The starting design is a 76-residue minibinder with three helices, modelled against a bacterial dihydroneopterin aldolase, an enzyme of folate biosynthesis.

Target sequence: MTPTISIVDLQLLCHIGVPATERAQPQKLLCTAIVPVPNLKKAAQTDNLTHTLNYFNLSQLLRRTAQAKERKLIETLAADLAHAALQQFPIPWIEIEIKKFILPKTRHVSLQARFLRPKSKSHRR

Starting binder sequence: MSFVQELQANLETITEEGFEKAMQLVKEYNEREMKEVPEEEKERLLKTMQNTTEFVTDTFKENRAHKEAEEAAAQQ

In silico complex, binder last:
């Protein structure tokens, strides 16, 4: 199994939802982000942050991204979070789980998806 | 700048002043939103207010703890 770092249940305060009345008020969502550790062996041997992921910086990026705009769907939110993370961090993939607390008589609604870094398109202009 | 963006910006300063500003923004937002709310929606809005306050207080604690850890490491 590839080693990973997880940010579990990061609080996001978001304007989200299909109905405009729902989207008008901030909602607390919980985000879990899972990323591969770039080189676990080297990071452990050197005890050096430069050889592993800075999960605090990742958590701040995720919050800024979530709060930058309104969205209707948690699918869009998850994709935007993943895109931002893949742009800012040298990781081949990120897994995002979003928990939304909107459906009566349920604990939550959730989306979980893994997003892969796009392949290089070396023949583009 | 939206309410949630302004909260985040103040919390990212990792200062007592930023925290106090964020809490004041929450107080003002909550007071405004409760002003003309139908009685049947008050419970839901109160939960939203509680969640927003919790977000601010928890985020500040987390950010301060990280900053203290970074400062301790830099002094080693």
């Amino acid at each position: 199994m590839t080693p990973t770092i997880s940010i579990v249940d990061l609080q996001l305060l978001c304007h989200i939802g299909v109905p405009a009345t729902e989207r008008a008020q901030p909602q607390k969502l919980l985000c879990t982000a899972i990323v591969p550790v770039p080189n676990l062996k080297k990071a452990a041997q050197t005890d050096n942050l430069t050889h592993t992921l800075n999960y605090f910086n990742l958590s701040q990026l995720l919050r800024r991204t979530a709060q930058a705009k309104e969205r209707k769907l948690i699918e869009t939110l998850a994709a935007d979070l993943a895109h931002a993370a893949l742009q800012q961090f040298p990781i081949p993939w990120i897994e995002i789980e979003i928990k939304k607390f909107i459906l009566p008589k349920t604990r939550h609604v959730s989306l979980q998806a893994r997003f892969l870094r796009p392949k290089s398109k070396s023949h583009r202009r | 700048m939206s309410f949630v963006q302004e909260l985040q910006a103040n919390l990212e300063t990792i200062t007592e002043e930023g925290f106090e500003k964020a809490m004041q923004l929450v107080k003002e937002y909550n007071e405004r939103e409760m002003k003309e709310v139908p009685e049947e929606e008050k419970e839901r809005l109160l939960k939203t207010m509680q969640n927003t306050t919790e977000f601010v207080t928890d985020t500040f604690k987390e950010n301060r703890a990280h900053k203290e850890a970074e400062e301790a490491a830099a002094q080693q």

All structures and outcomes described here are computed predictions, and none has been tested by experiment.

From helix 1 of the binder, F3 rests on target P26, V4 lies against target L13, H15 and Q67, and E12 forms a salt bridge with target R64. From helix 2, Y29 and E33 hydrogen-bond to Q25 in a target loop. Helix 3 sets F55 against target Q11, L13 and R63, pairs E54 with target K28 and E62 with target R63, and brings N63 and H66 onto target F56.

Each variant is made from, and compared with, the best design so far, called the parent sequence.

## Variant 1: Y29I

Against the target, the Y29I variant is predicted to perform far worse than the parent sequence. Binder Y29, in helix 2, hydrogen-bonds to target Q25 and lies against target P26. Isoleucine has neither a hydroxyl nor a flat ring to lay on proline, which may explain the loss, although the variant cannot be placed reliably on the target. Y29 stays.

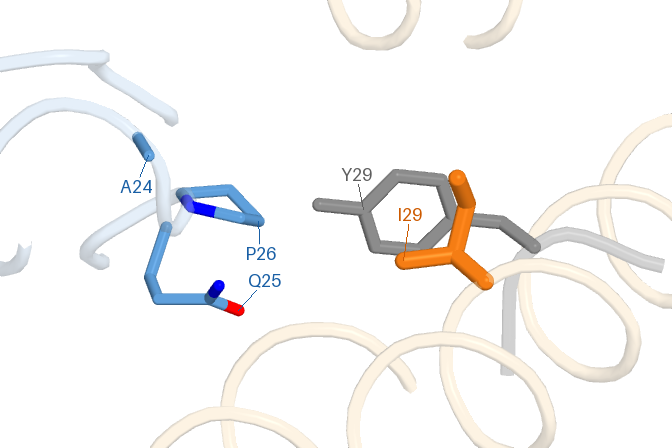
Y29I beside target A24, Q25 and P26, with the old side chain in gray, the new one in orange and target residues in blue. These views use one predicted model apiece and draw its polar contacts as dashes; a bond that most other predictions lack is treated as absent in the text.

## Variant 2: N63F

For N63F, computed binding to the target is about the same. In helix 3, binder N63 touches target F56, and phenylalanine keeps that contact while also reaching target Q60. Elsewhere, binder Q5 shifts its packing from target A68 to Q67. The added aromatic surface brings no clear benefit, so the parent sequence is unchanged.

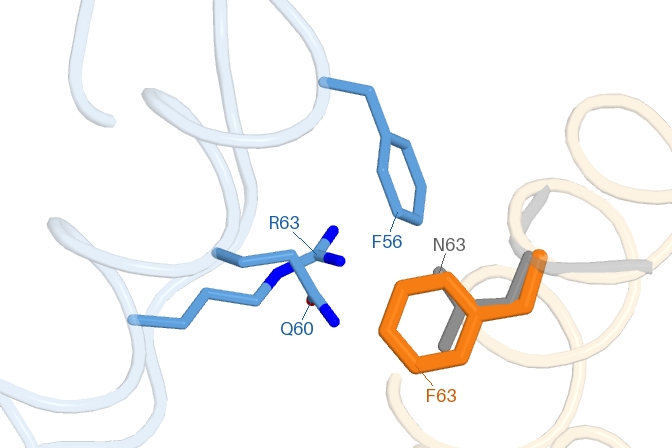
N63F with target F56, Q60 and R63.

## Variant 3: F55W

The F55W variant is predicted to engage the target less strongly than the parent sequence does. Binder F55, in helix 3, sits between Q11 and L13 on a target strand and R63 on a target helix. Tryptophan yields no dependable binding geometry. It is also aromatic, so the difficulty may be the size or shape of its double ring. F55 is retained.

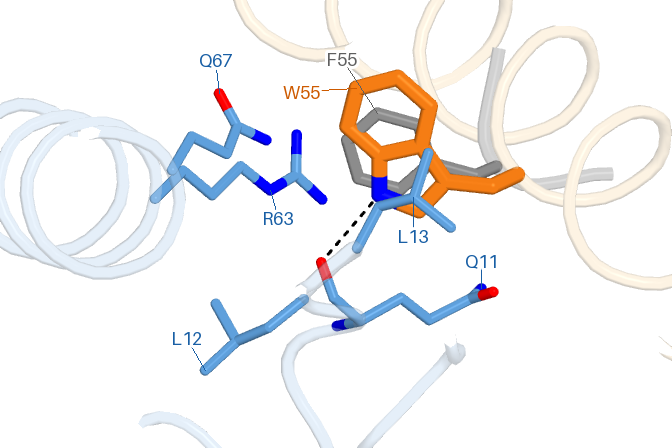
F55W among target Q11, L12, L13, R63 and Q67.

## Variant 4: N63M

N63M yields a binder that is expected to grip the target far more firmly than the parent sequence. Methionine keeps the contact with target F56 and extends to target Q60, while the packing of binder Q5 moves from target A68 to Q67.

Phenylalanine makes the same contacts without the benefit, so the contacts alone do not explain the gain. One possibility is that a flexible side chain settles against this helical surface more easily than a rigid ring. N63M is carried forward in the new parent sequence.

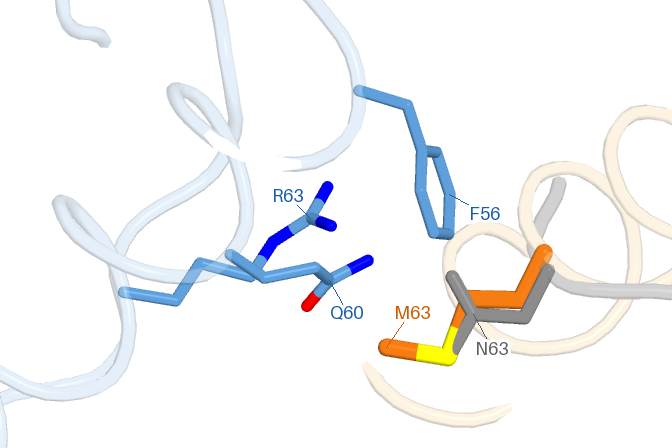
N63M with target F56, Q60 and R63.

## Variant 5: E12S, E33G and T59S

With E12S, E33G and T59S, the modelled interaction with the target is greatly weakened. In the parent sequence, E12 forms a salt bridge with target R64, E33 hydrogen-bonds to target Q25, and T59 lies against target R63. The substitutions shorten a contacting side chain in every helix, and glycine may also destabilize helix 2. No reliable complex emerges, and the loss cannot be assigned to any one change. None is kept.

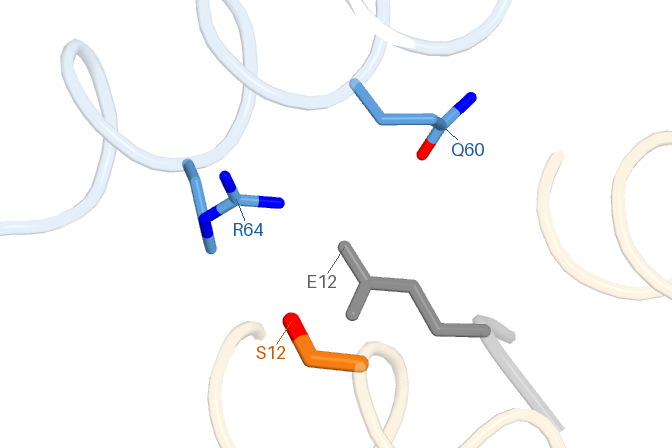
E12S near target Q60 and R64.

## Variant 6: E54W

E54W sharply weakens predicted affinity for the target. The carboxylate of binder E54, in helix 3, pairs with the positive charge of K28 on a target strand. Tryptophan removes the negative charge and adds a bulky ring. Either effect could be responsible, and the variant's position on the target is too uncertain to separate them. E54 stays.

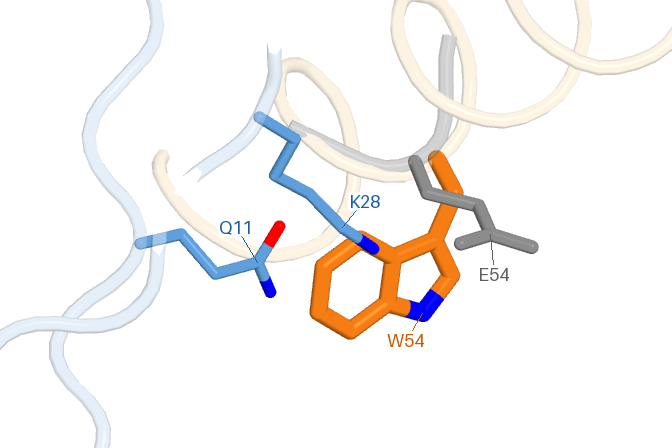
E54W, with the variant laid onto the pose of the parent sequence, beside target Q11 and K28.

## Variant 7: E33G, F55W and D58N

Against the target, the variant carrying E33G, F55W and D58N is predicted to perform far worse than the parent sequence. Before the changes, binder E33 hydrogen-bonds to target Q25, while binder F55 and D58 both meet target Q11, the ring by packing and the aspartate by a hydrogen bond. Afterward there is no trustworthy arrangement to inspect. F55W is unfavorable alone and probably contributes, but the other substitutions are not isolated. All three are set aside.

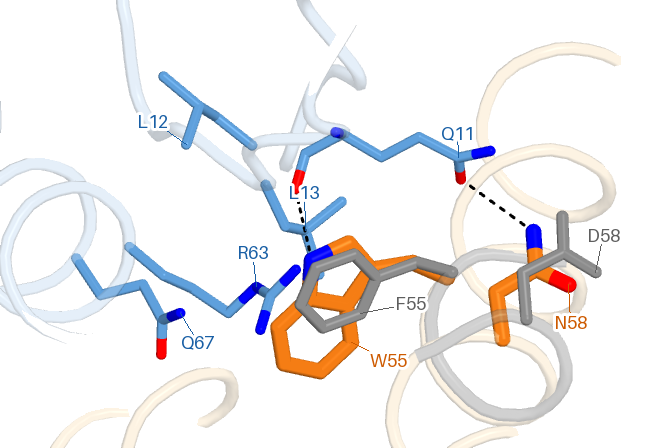
F55W and D58N with target Q11, L12, L13, R63 and Q67.

## Variant 8: E12K

For E12K, computed binding to the target is much weaker. Binder E12, in helix 1, lies along target R64 and forms a salt bridge with it. Lysine reverses the charge, which would be expected to turn attraction into repulsion, though the variant has no well-defined docking in which to confirm this. The parent sequence keeps E12.

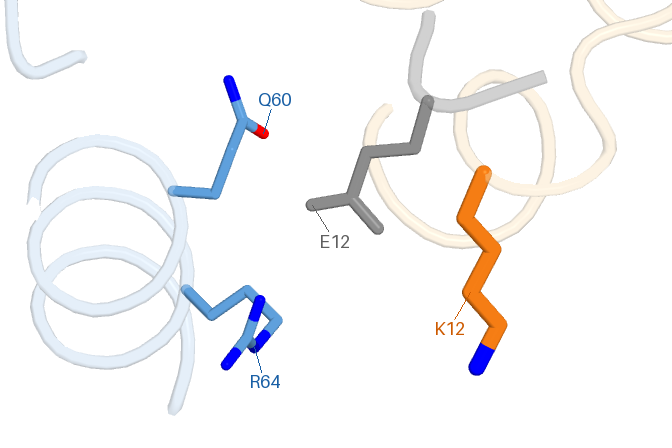
E12K near target Q60 and R64.

## Variant 9: Q5N

The Q5N variant is predicted to engage the target much less strongly than the parent sequence does. Binder Q5, in helix 1, rests against target Q67. Asparagine carries the same amide on a chain one carbon shorter, and it only grazes target Q67 and A68. Packing is also lost between binder Q8 and target R63, and between binder T52 and target L13. Reach therefore seems to matter here, and a conservative substitution may alter how distant parts of the binder sit. Q5 stays.

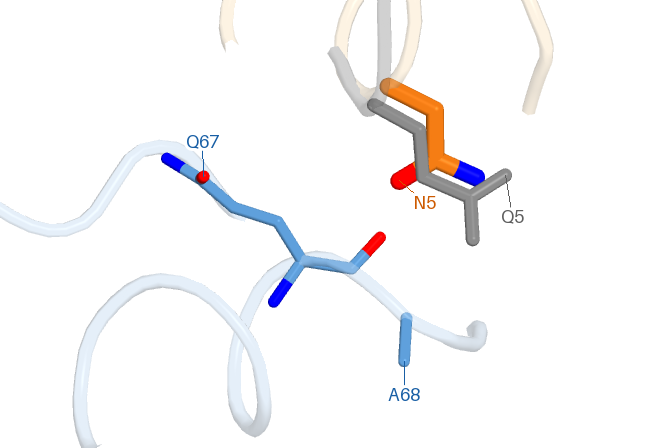
Q5N beside target Q67 and A68.

## Variant 10: T48S

T48S yields a binder that is expected to grip the target more firmly than the parent sequence. Binder T48, in helix 3, presses against target P26, whereas serine hydrogen-bonds to the backbone of that residue. Removing the threonine methyl group may let the hydroxyl approach the proline carbonyl.

Binder V4 also gains contact with target P26, and binder R44 with target E22, while binder M63 no longer lies against target Q60. The benefit may come from this wider adjustment as well as from the hydrogen bond. T48S joins N63M in the parent sequence.

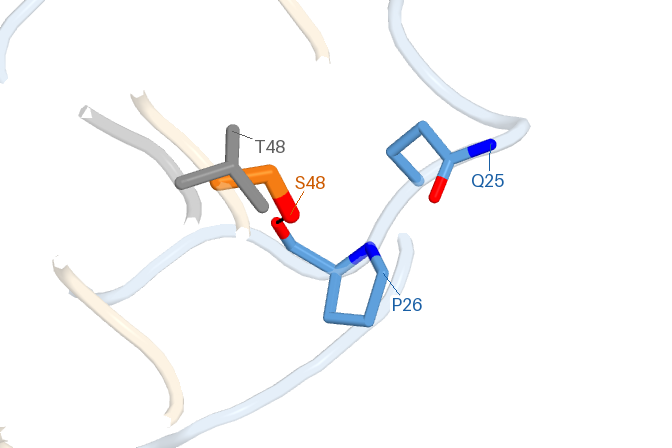
T48S beside target Q25 and P26.

## Variant 11: R44G, E54H and F55L

With R44G, E54H and F55L, all in helix 3, the modelled interaction is greatly weakened. The substitutions remove the arginine that touches target E22, the negative charge that pairs with target K28, and the ring that now covers target Q11, L12, L13 and R63. The variant finds no convincing placement. The result agrees with the single substitutions at binder positions 54 and 55, but does not show which change costs most. None is carried forward.

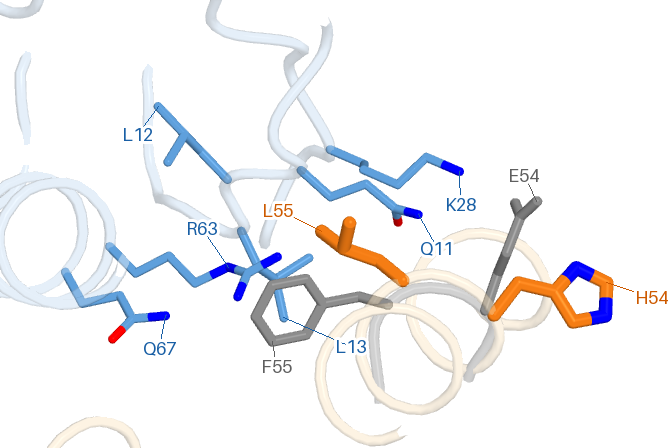
F55L and E54H, with the variant laid onto the pose of the parent sequence, among target Q11, L12, L13, K28, R63 and Q67.

## Variant 12: S48H

S48H greatly weakens predicted affinity for the target. Histidine leans on target Q25 and gives up the hydrogen bond that serine makes to the backbone of target P26. Binder E12 gains packing against target R64, but binder Q8 loses a hydrogen bond to target Q60, and binder R44 loses its packing against target E22. Together with the threonine result, this suggests that the target loop suits a very small hydrogen-bond donor. S48 stays.

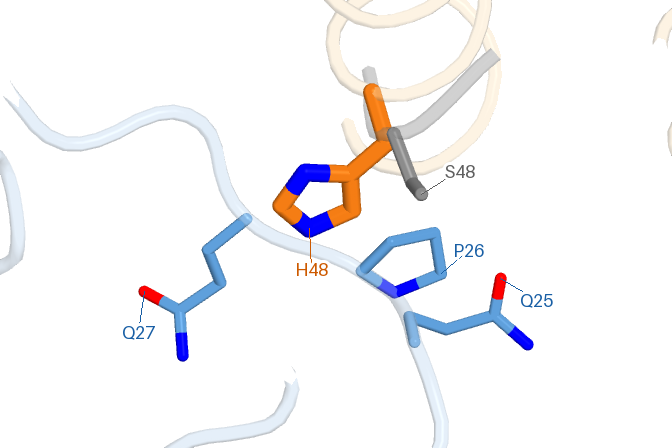
S48H beside target Q25, P26 and Q27.

## Variant 13: V37Q, K47V and F55E

Against the target, the variant carrying V37Q, K47V and F55E is predicted to perform far worse than the parent sequence. Binder V37, in a loop, only brushes target Q25, and binder K47, in helix 3, scarcely reaches target F101. F55E is the likeliest cause, because it puts a charge where a nonpolar ring meets target L12 and L13. This remains an inference, since the changes come together and the resulting complex is uncertain. The parent sequence is unchanged.

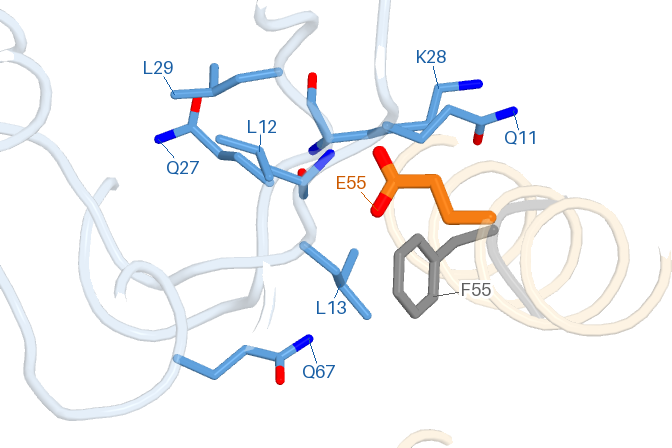
F55E, with the variant laid onto the pose of the parent sequence, among target Q11, L12, L13, Q27, K28, L29 and Q67.

## Variant 14: E12K

For E12K, now made in the parent sequence containing S48, computed binding is again much weaker. Binder E12 still forms its salt bridge with target R64, and the lysine variant again lacks a reliable fit. The same outcome in both backgrounds supports a preference for negative over positive charge opposite this arginine. E12 is retained.

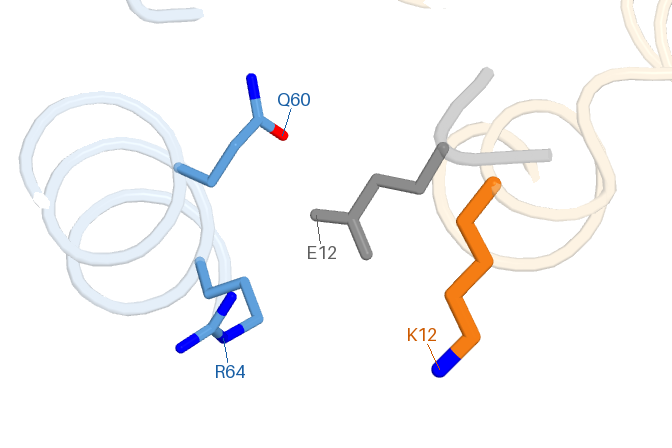
E12K with target Q60 and R64.

## Variant 15: F55I

The F55I variant is predicted to engage the target far less strongly than the parent sequence does. Isoleucine still touches target Q11 and L13 and adds target K28, but loses target L12 and R63. Elsewhere, binder Q5 gains packing and a backbone hydrogen bond at target A68, and binder E12 gains packing against target R64. Binder V4, Q8 and R44 lose their packing against target P26, Q67 and E22, respectively.

Hydrophobicity alone appears insufficient. The phenyl ring seems to fit the space between the target's strand and helix better than either branched isoleucine or the larger tryptophan. F55 stays.

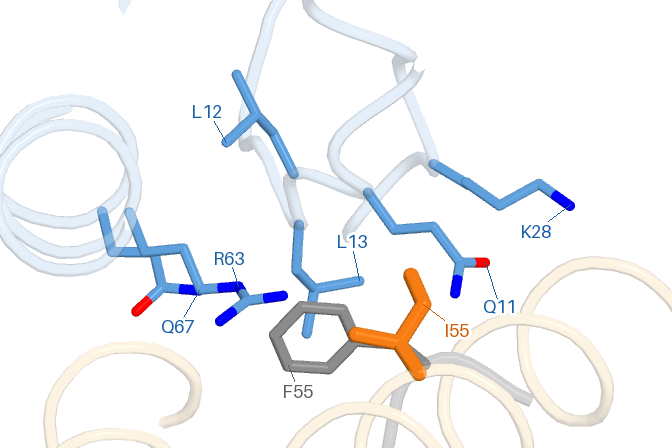
F55I among target Q11, L12, L13, K28, R63 and Q67.

## Variant 16: E33R, N51Q and M63N

Together, E33R, N51Q and M63N yield a binder that is expected to grip the target more firmly than the parent sequence. In helix 2, R33 hydrogen-bonds to target Q25 as glutamate does, which is plausible because a neutral amide can both donate and accept. In helix 3, the longer Q51 keeps the contact with target K28 and adds a hydrogen bond to its backbone. The restored binder N63 rests on target F56 and now hydrogen-bonds to target Q60.

Binder E12 also gains packing against target Q60 and R64, while binder Y29 loses its hydrogen bond to target Q25. No substitution can be credited separately, so the result does not show that asparagine is better than methionine at binder position 63. All three are carried forward.

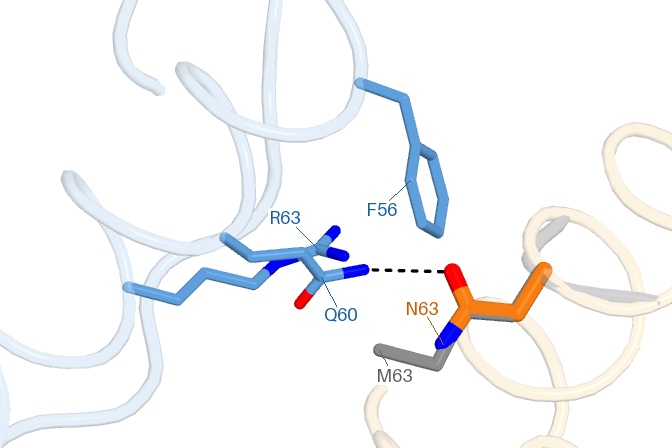
M63N with target F56, Q60 and R63.

## Variant 17: R33M, R44K and S48N

With R33M, R44K and S48N, the modelled interaction is greatly weakened. Binder M33 touches target Q25 without the hydrogen bond that arginine makes. Binder R44 hydrogen-bonds to target T21 and lies against target T21 and E22, whereas lysine only skims E22. Binder N48 makes only glancing contact with target Q25 and P26, losing serine's backbone hydrogen bond. Binder Y29 regains its bond to target Q25, and binder E12 loses its packing against target Q60. The losses cluster along one stretch of the target, though their separate costs are unknown. None of the substitutions is kept.

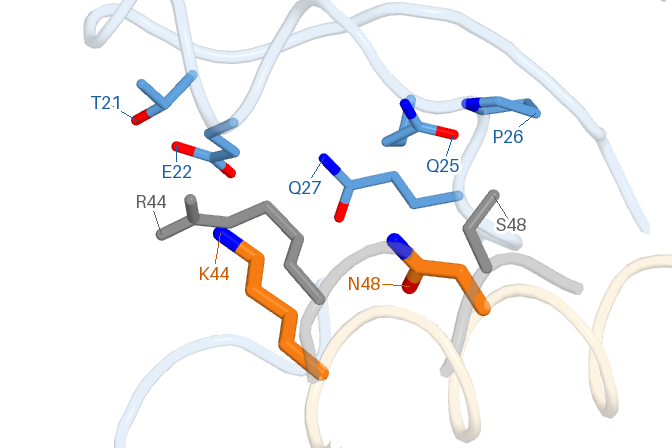
S48N and R44K with target T21, E22, Q25, P26 and Q27.

## The final design

The best design overall is variant 16, which is predicted to bind far better than the starting design and has a confidently modelled interface. It differs from the start by E33R, T48S and N51Q, with position 63 back at asparagine.

Final binder sequence: MSFVQELQANLETITEEGFEKAMQLVKEYNERRMKEVPEEEKERLLKSMQQTTEFVTDTFKENRAHKEAEEAAAQQ

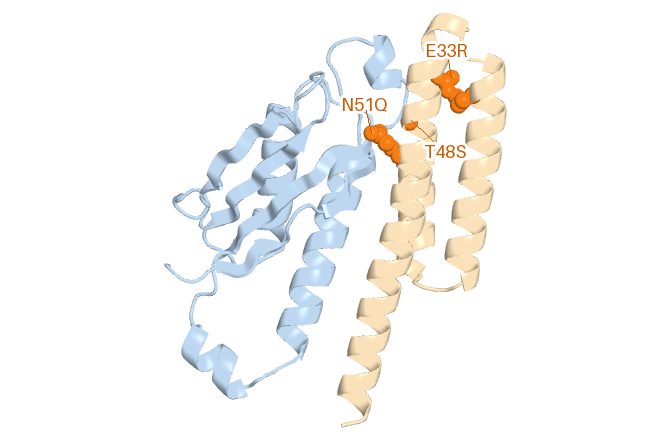
The whole final complex, with the target in pale blue, the binder in pale orange and the side chains that differ from the start as orange spheres.

## What the target wants from a binder

The predictions favor phenylalanine at binder position 55, spanning target Q11, L12, L13 and R63, and glutamates at binder positions 12 and 54, facing target R64 and K28. They also favor the reach of glutamine at binder position 5, against target Q67. Along the target loop at Q25 and P26, they favor a tyrosine at binder position 29 and a serine at 48 that can bond to the backbone.

Binder R33 and Q51, which hydrogen-bond to target Q25 and the backbone of target K28, are supported only as part of a combination. Binder position 63, over target F56, is more tolerant: methionine is strongly favored as a single substitution, phenylalanine is neutral, and asparagine appears in the best design.

The predictions argue against a larger, aliphatic or charged replacement for binder F55, a positive charge at position 12, tryptophan at 54, isoleucine at 29, a shorter amide at 5, and added bulk at 48.